# Reading a nanobody interface on a response regulatory domain

We start with a nanobody that lies across the helices of its target, a response regulatory domain-containing protein from Gammaproteobacteria, and reaches toward a neighboring strand with CDR3. Every structure and effect on binding here is a model's prediction, presumably a reasonable guess, but never a measurement.

Target: MNRKLLVVEDNEYKRKRIIELIASNLVGWDIDECYSFNSAWQLISKNNYSVILLDMSLPTFDKTESEPGGAFRVFGGKELARKMSKRKITSKIIFVTQYKNFSDNTNSCSFDSLKSELLEEYYESCVGFILYSNTKSEWRDDLVTAISEVKQ

Starting nanobody: QVQLQESGGGLVQAGGSLRLSCTTSGRGFSDYTHSWFRQAPGEEREFVGAIFALDGDTYYADSVKGRFTISRDNAKNTFYLQMNSLKTEDTAVYYCAALRLRSSGNRHELSLYWGQGTQVTVSS

A model of the two together, with the target as the first chain:
């Protein structure tokens, strides 16, 4: 019986690169994908994922050709981690983001400060915080290692 | 459906070289991410390397980095594993694999196909 992994990412190119790395490299995983805060929460609520790969910034709803995806949540990944913690969901979270700085109308922080906060506050569930790049490859080793180290 | 056939396995002395080939059937060869795995007796199947469909970049397991090279020939629907500086630890059955990611009406379709395997034996 394969373990379940969820990829939460609205950028199609980034999402496909992540999935092709995992699926071509790691055996024993069933991979699901979703593209928004709401679709991620629906899947997380219905399934027992061992690992969730989670972008920090997410649209509220899935984008379609006719729909823009609703409000953009700069800290959507953090919100999901908080919801999971409150519901005592034990899935491991690996954050995968391409931004070095995050800000909205209320809050602002750097990649490093957000990483430190999440690893300390959610130390039981957050097992990685990775900077993705379209042009650099270091994220590949980091991601494969983080997934491979998840027990259970 | 895609079918894969490995060839080129055999017996070689440590320090030697072999080139494995994996010929694919079906359409859309260039749309696949192509990879190699290996399995030694009593061990789990382990990743060797891949060449990605989306950008053509390659990625190798640490144990083979610098010694093995993956390449493709789109005209022949074939991809290769060039194995240099072989060690006895490289002895295994080698499997090729092809992965396709497709968008459909539900925006996700993952297809993974495996070859039957070819034995590589590296003697000391």
């Amino acid at each position: 019986m394969n373990r379940k992994l969820l990829v939460v990412e609205d950028n199609e190119y980034k999402r496909k690169r992540i999935i092709e790395l995992i699926a071509s490299n790691l055996v024993g995983w069933d991979i699901d994908e979703c593209y928004s805060f709401n679709s991620a929460w629906q899947l997380i609520s219905k399934n027992n994922y061992s690992v969730i790969l989670l972008d920090m910034s997410l649209p509220t709803f899935d984008k379609t050709e006719s729909e823009p995806g609703g409000a953009f949540r700069v800290f959507g990944g953090k919100e999901l981690a908080r919801k999971m913690s409150k519901r005592k969901i034990t899935s491991k979270i690996i954050f995968v983001t391409q931004y070095k700085n995050f800000s909205d109308n209320t809050n602002s922080c750097s990649f490093d400060s957000l990483k430190s906060e999440l690893l300390e506050e959610y130390y039981e569930s957050c097992v990685g915080f990775i900077l993705y790049s379209n042009t650099k490859s270091e994220w590949r080793d980091d991601l494969v290692t983080a997934i491979s180290e998840v027990k259970q | 459906q895609v079918q894969l056939q490995e060839s080129g396995g055999g017996l070689v002395q440590a320090g030697g070289s072999l080139r494995l080939s994996c010929t694919t059937s079906g359409r859309g060869f260039s749309d696949y991410t192509h990879s190699w795995f290996r399995q030694a007796p009593g061990e789990e199947r382990e990743f060797v390397g891949a060449i990605f469909a989306l950008d053509g970049d390659t990625y190798y397991a640490d144990s083979v980095k610098g010694r093995f090279t993956i390449s493709r020939d789109n005209a022949k629907n074939t991809f290769y594993l060039q194995m240099n500086s072989l060690k006895t630890e490289d002895t295994a059955v080698y499997y090729c694999a092809a992965l396709r990611l497709r968008s459909s009406g539900n925006r996700h379709e993952l297809s993974l196909y495996w070859g039957q395997g070819t034995q590589v034996t590296v003697s000391s």

Numbering runs sequentially along each chain rather than by an antibody scheme, and residues belong to the nanobody unless assigned to the target.

CDR2 supplies much of the interface. Phe52, Leu54 and Tyr59 rest against the helices, while Asp55 and Asp57 pair with target arginines. Thr33 in CDR1 hydrogen-bonds to target Glu20, and Leu99 and Leu101 in CDR3 lie along that same helix. Framework residues Phe37 and Phe47 cover target Ser24 and Asn25.

In each round we compare a variant with the parent sequence, meaning the best design so far.

## 1. Y59E

Tyr59 in CDR2 lies against target Leu21, Asn25, Arg140 and Val144 and hydrogen-bonds to target Asp141. With glutamate here, predicted binding is far weaker. The nanobody can no longer be placed reliably, probably because it loses a broad ring and brings a negative charge near target Asp141.

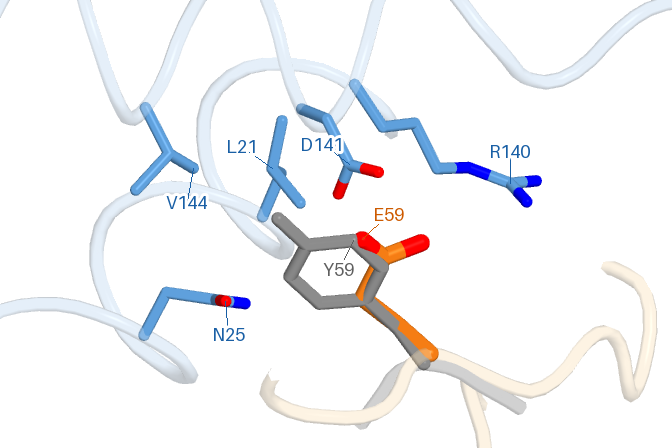
Y59E, with the old side chain gray, the new one orange, and target Leu21, Asn25, Arg140, Asp141 and Val144 blue. Only one of the repeated predictions is pictured each time, with dashes for its possible hydrogen bonds; some don't hold up in repeat predictions, and the text doesn't count them.

## 2. S35H

Ser35 in CDR1 only grazes target Ser24. Histidine is computed to be favorable, and S35H enters the parent sequence. The larger side chain rests on that serine, plausibly filling a gap.

The whole pose also shifts, which may contribute. Phe37 loses its contacts, Asp55 hydrogen-bonds to target Tyr13, Asn106 pairs backbone to backbone with target Glu33, and Arg107 meets target Asp30.

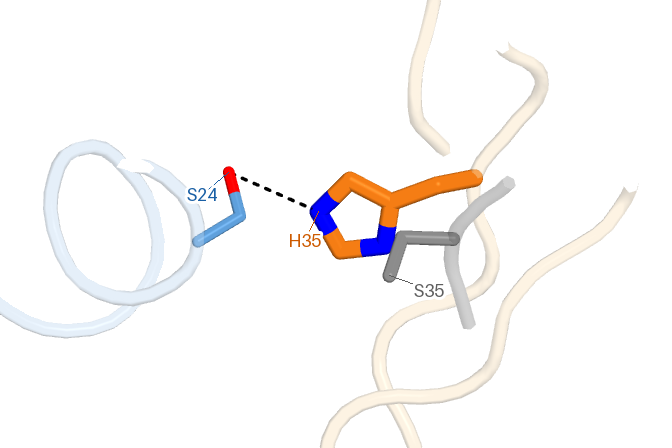
S35H beside target Ser24.

## 3. D57W

Asp57 in CDR2 forms salt bridges with target Arg17 and Arg140. Tryptophan is predicted to be very harmful, and no dependable pose emerges. A small acid likely suits this positive patch much better than a bulky, neutral ring.

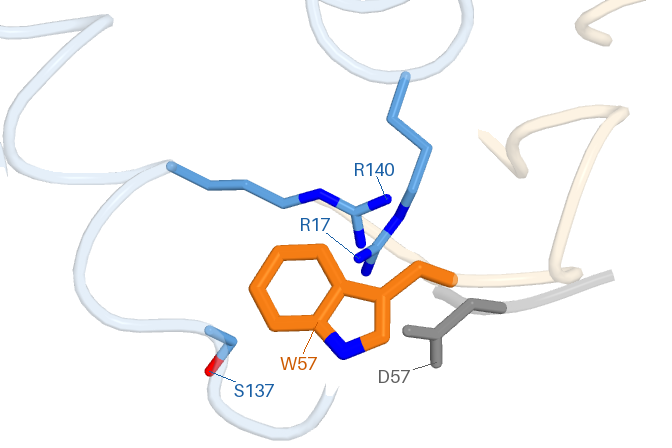
D57W with target Arg17, Ser137 and Arg140.

## 4. A53N/R107N

The backbone of Ala53 in CDR2 hydrogen-bonds to target Glu20, while Arg107 in CDR3 makes salt bridges with target Asp30 and Asp32. Asparagine at both positions is computed to be strongly unfavorable, leaving the pose uncertain. Losing the positive charge is a plausible cause, but we cannot separate the substitutions.

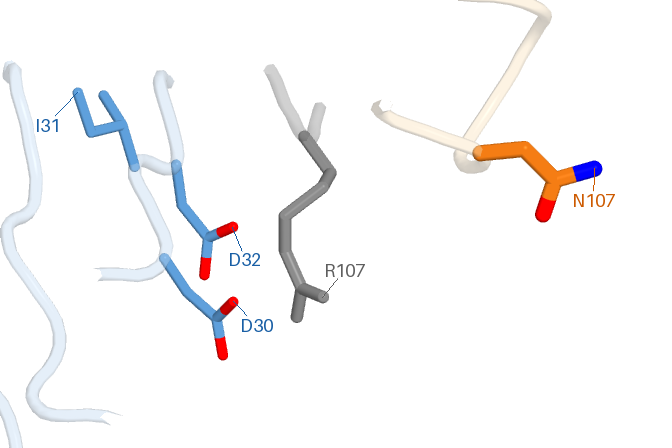
R107N, overlaid on the parent pose, with target Asp30, Ile31 and Asp32.

## 5. Y59D

Here aspartate replaces Tyr59, which touches target Leu21, Arg140, Asp141 and Val144. Predicted binding is much weaker, with no convincing placement. As with glutamate, an acid seems ill suited to covering nonpolar surface beside target Asp141.

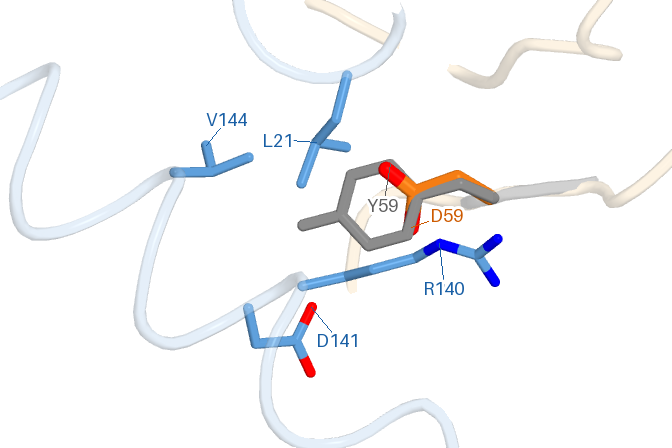
Y59D, overlaid on the parent pose, with target Leu21, Arg140, Asp141 and Val144.

## 6. F52N/L101E

Phe52 in CDR2 presses against target Glu20, Leu21 and Arg140, and Leu101 in CDR3 against target Ile19 and Glu20. The pair is predicted to be very harmful. The nanobody adopts a different pose, where Asn52 has no consistent partner and Glu101 hydrogen-bonds to target Tyr99. Making both side chains polar probably removes packing that supports the parent's arrangement.

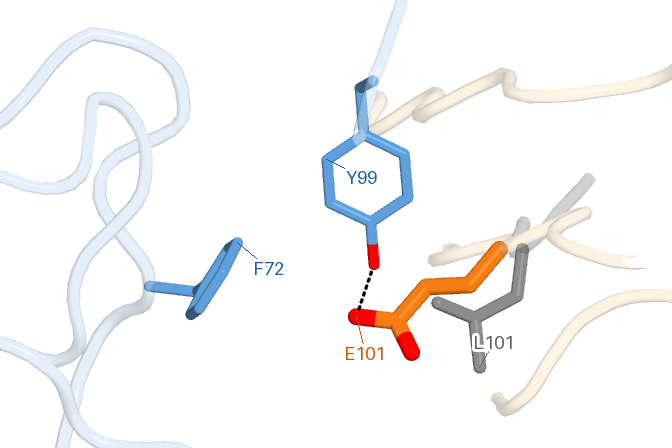
L101E near target Phe72 and Tyr99, with the parent nanobody overlaid on the variant's pose.

## 7. F52I/Y59F

Phe52 and Tyr59 both touch target Leu21 and Arg140, and the tyrosine hydrogen-bonds to target Asp141. Together these substitutions are computed to be highly unfavorable, and the model settles on no clear pose. Both side chains are hydrophobic, so the cause could be the missing ring at 52, the missing hydroxyl at 59, or both.

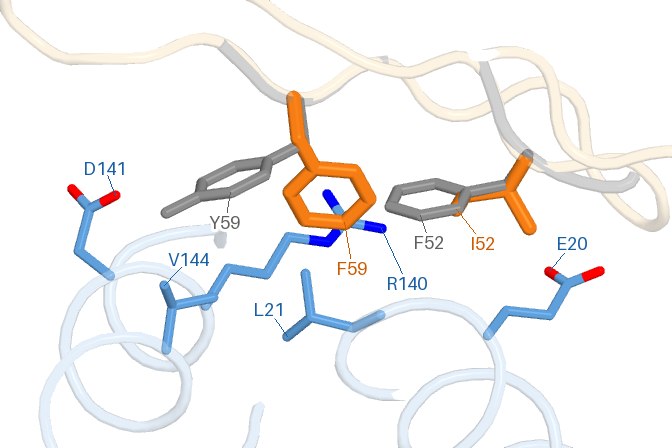
F52I/Y59F, overlaid on the parent pose, with target Glu20, Leu21, Arg140, Asp141 and Val144.

## 8. F52I

Now only Phe52 changes, where it meets target Glu20, Leu21 and Arg140. Predicted binding is again far weaker, and the pose is unresolved. Branched isoleucine apparently cannot stand in for a flat ring. This substitution suffices to explain the previous round, leaving the effect of Y59F unknown.

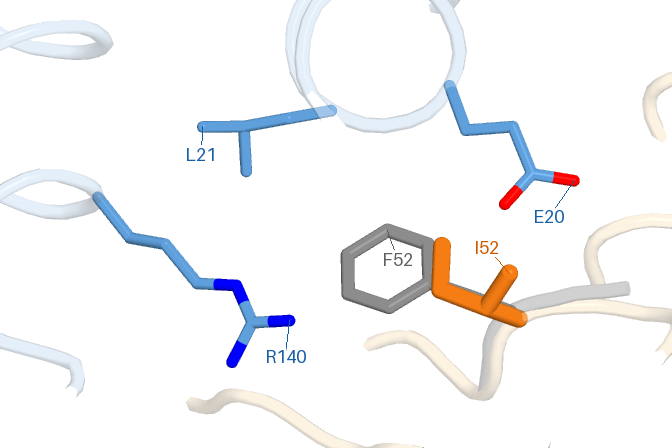
F52I, overlaid on the parent pose, with target Glu20, Leu21 and Arg140.

## 9. L110E

Leu110 in CDR3 leans on target Ile31. Glutamate is predicted to be harmful, though less severely than at position 59. It merely brushes target Ala23, Ile31 and residues between them, while Leu101 slips from target Ile19 to Ala23. A charge is probably a poor match for this largely nonpolar patch.

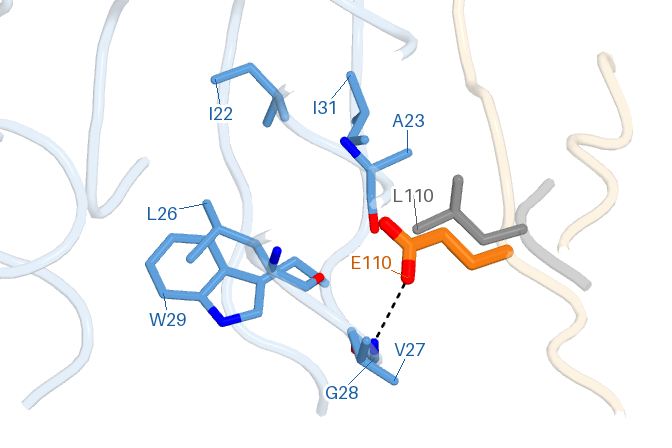
L110E with target residues including Ala23, Leu26, Val27, Trp29 and Ile31.

## 10. R107G/L110M

Along the target's strand, Arg107 pairs with target Asp30 and Asp32, and Leu110 touches target Ile31. Changing both makes predicted binding much weaker. Met110 keeps the leucine's contact, but Gly107 hardly reaches the strand. The lost salt bridges are the likelier explanation, although glycine is not tested alone.

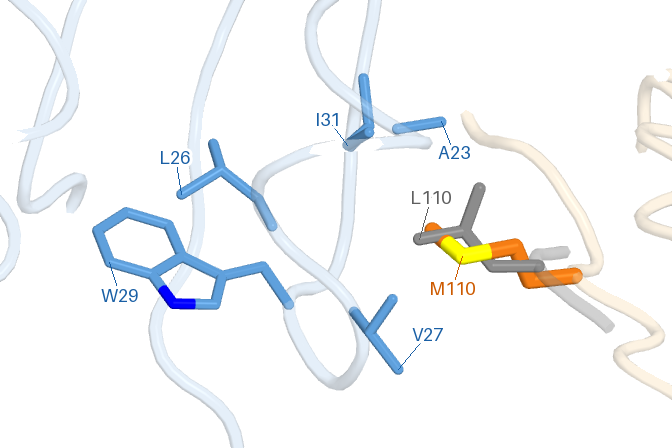
L110M with target Ala23, Leu26, Val27, Trp29 and Ile31.

## 11. R107K

This substitution keeps the positive charge that Arg107 presents to target Asp30 and Asp32. It is computed to be strongly unfavorable. Lysine bridges only to target Asp32 and sits near the positive target Lys4. Elsewhere, Leu110 leaves target Ile31 and Asp55 approaches the like-charged target Glu20. Charge alone seems insufficient: arginine's broad tip can probably span the aspartates in a way that lysine's cannot.

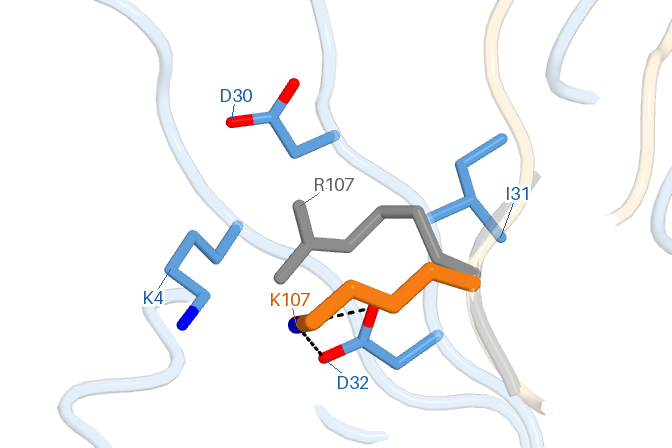
R107K with target Lys4, Asp30, Ile31 and Asp32.

## 12. A53R/L54V

In CDR2, Ala53 and Leu54 hydrogen-bond through their backbones to target Glu20, and the leucine lies on target Tyr13, Lys16 and Arg17. Predicted binding is far weaker for this pair.

Arg53 gains a salt bridge to target Glu20, and Asp55 gains one to target Arg140. However, Val54 no longer reaches target Arg17, Thr33 and Asp55 lose hydrogen bonds, and Leu101 leaves target Ile19. New salt bridges apparently need not repay the disturbance around them.

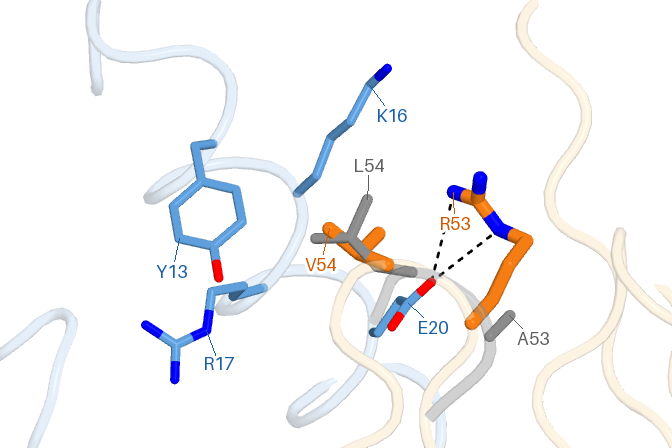
A53R/L54V with target Tyr13, Lys16, Arg17 and Glu20.

## 13. A53R/L99F

Ala53 offers its backbone to target Glu20, while Leu99 in CDR3 touches target Ala23. Enlarging both is predicted to be very harmful, and no trustworthy pose results. Crowding would fit all the variants at position 53, but each carries a second substitution, so that reading stays tentative.

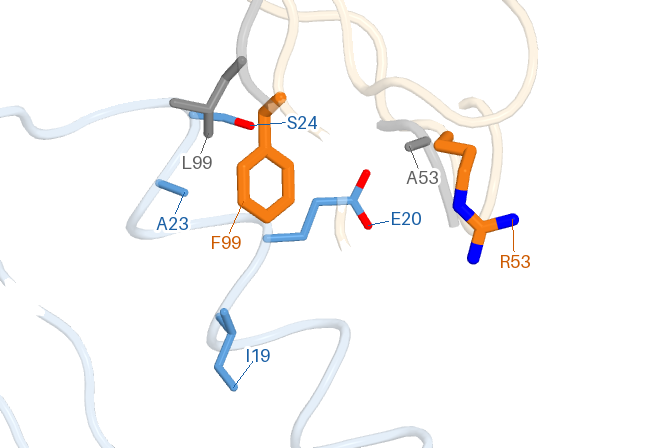
A53R/L99F with target Ile19, Glu20, Ala23 and Ser24.

## 14. F52R/T58E

Phe52 sits against target Glu20, Leu21 and Arg140, and Thr58, also in CDR2, just skims that arginine. The combination is computed to be highly unfavorable, with the nanobody's position left in doubt. Losing the ring may be enough, as in round 8, and a positive charge near target Arg140 could add repulsion.

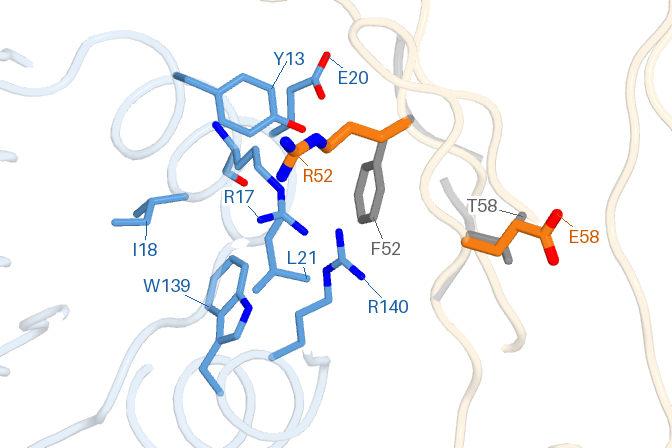
F52R/T58E, overlaid on the parent pose, with target residues including Arg17, Glu20, Leu21 and Arg140.

## 15. Y59T/L110Y

Tyr59 covers the patch around target Leu21 and Asp141, and Leu110 contacts target Ile31. With both replaced, predicted binding is much weaker and no reliable complex appears. Threonine is probably too short to do the ring's job, though the added bulk at 110 may also matter.

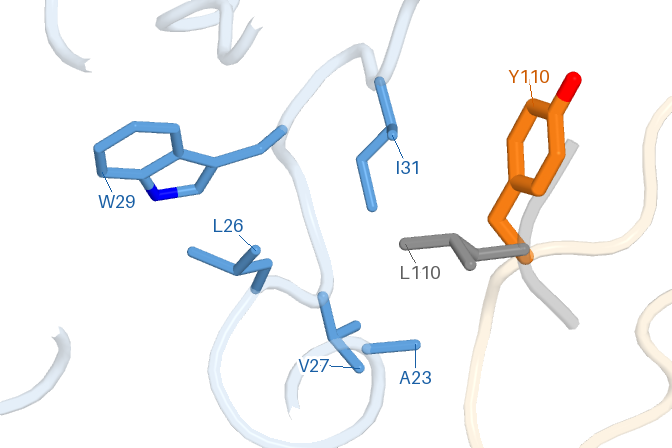
L110Y, overlaid on the parent pose, with target Ala23, Leu26, Val27, Trp29 and Ile31.

## 16. L54F/S104R

Leu54 rests on target Tyr13, Lys16 and Arg17, whereas Ser104 in CDR3 has no regular partner. This pair is predicted to be helpful, and both substitutions join S35H in the parent sequence.

Phe54 keeps the leucine's neighbors and its backbone bond to target Glu20, while Arg104 makes no lasting contact. Asp55 loses its hydrogen bond to target Tyr13 and sits close to target Glu20. The ring may cover the helix more fully, but the contacts do not clearly explain the gain or assign it to either substitution.

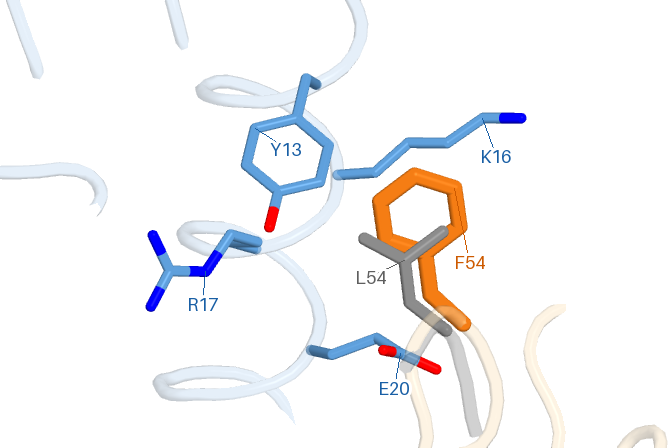
L54F with target Tyr13, Lys16, Arg17 and Glu20.

## 17. T33R/Y59H

Thr33 in CDR1 hydrogen-bonds to target Glu20, and Tyr59 to target Asp141 while covering target Leu21, Arg140 and Val144. Predicted binding becomes far weaker, without a well-defined pose. Histidine's smaller, more polar ring may cover the patch poorly, or arginine may crowd the center of the interface.

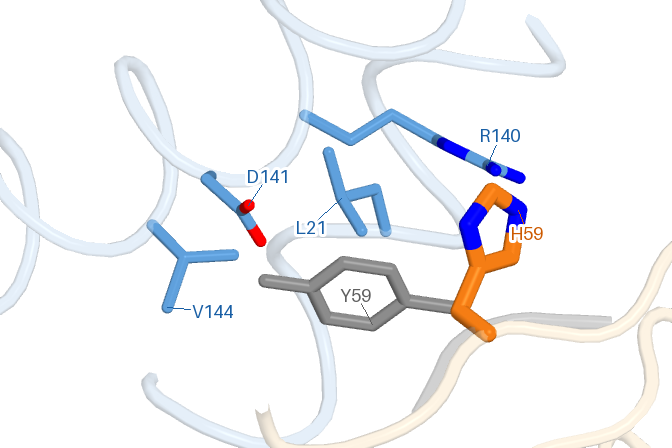
Y59H, overlaid on the parent pose, with target Leu21, Arg140, Asp141 and Val144.

## 18. D55S/H108V

Asp55 in CDR2 forms a salt bridge with target Arg17 but lies near the negative target Glu20. His108 in CDR3 pairs its backbone with target Ile31 and hydrogen-bonds to target Glu33. The substitutions are computed to be favorable, and both are kept.

Ser55 touches target Arg17 and hydrogen-bonds to target Glu20. Val108 preserves the backbone pairing and adds contact with target Ile19, while His35 gains a hydrogen bond to target Ser24. In exchange, Thr33 and Ala53 lose their bonds to target Glu20, and Asp57 its bridge to target Arg140. Relieved repulsion and better nonpolar packing are both plausible reasons, and we cannot tell their shares.

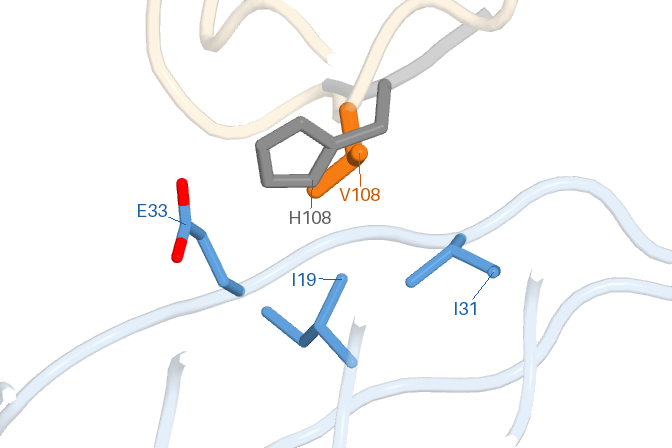
H108V with target Ile19, Ile31 and Glu33.

## What this target wants

The best design in the series carries S35H/L54F/D55S/S104R/H108V. Its predicted binding is far stronger than that of the starting design, and its interface is modelled with confidence.

Final nanobody: QVQLQESGGGLVQAGGSLRLSCTTSGRGFSDYTHHWFRQAPGEEREFVGAIFAFSGDTYYADSVKGRFTISRDNAKNTFYLQMNSLKTEDTAVYYCAALRLRSRGNRVELSLYWGQGTQVTVSS

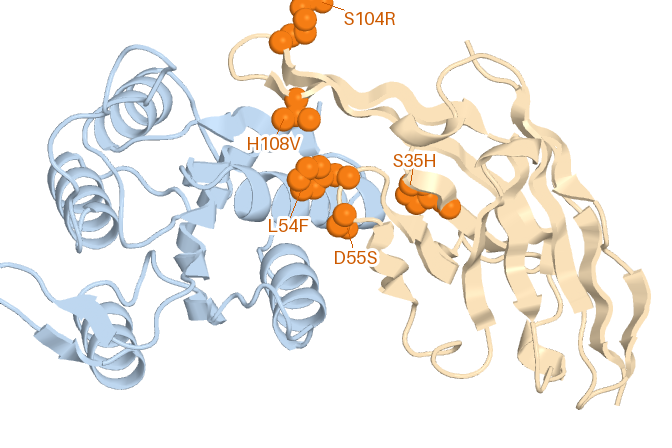
The final complex, with the target pale blue, the nanobody pale orange, and side chains that differ from the start as orange spheres.

The predictions favor an aromatic core in CDR2, with Phe52 over target Glu20 and Leu21, and Tyr59 reaching from target Leu21 to Asp141. They favor specific charged partners on either side: Asp57 for target Arg17, and arginine at 107 for target Asp30 and Asp32.

Histidine at 35 suits target Ser24. CDR3 fares best with its backbone paired to the target's strand and nonpolar side chains at 99, 101 and 108 facing target Ile19, Ala23 and Ile31. A ring at 54 and a small, neutral hydrogen-bonding residue at 55 also appear to fit, though these, like Val108, are supported only by paired substitutions.

The predictions argue against acids at 59 or 110, giving up the ring at 52, tryptophan at 57 and, more tentatively, larger residues at 53. At 52 and 107, even replacements that keep hydrophobicity or charge are computed to be strongly unfavorable, so a binder for this surface probably needs to match its shape as well as its chemistry.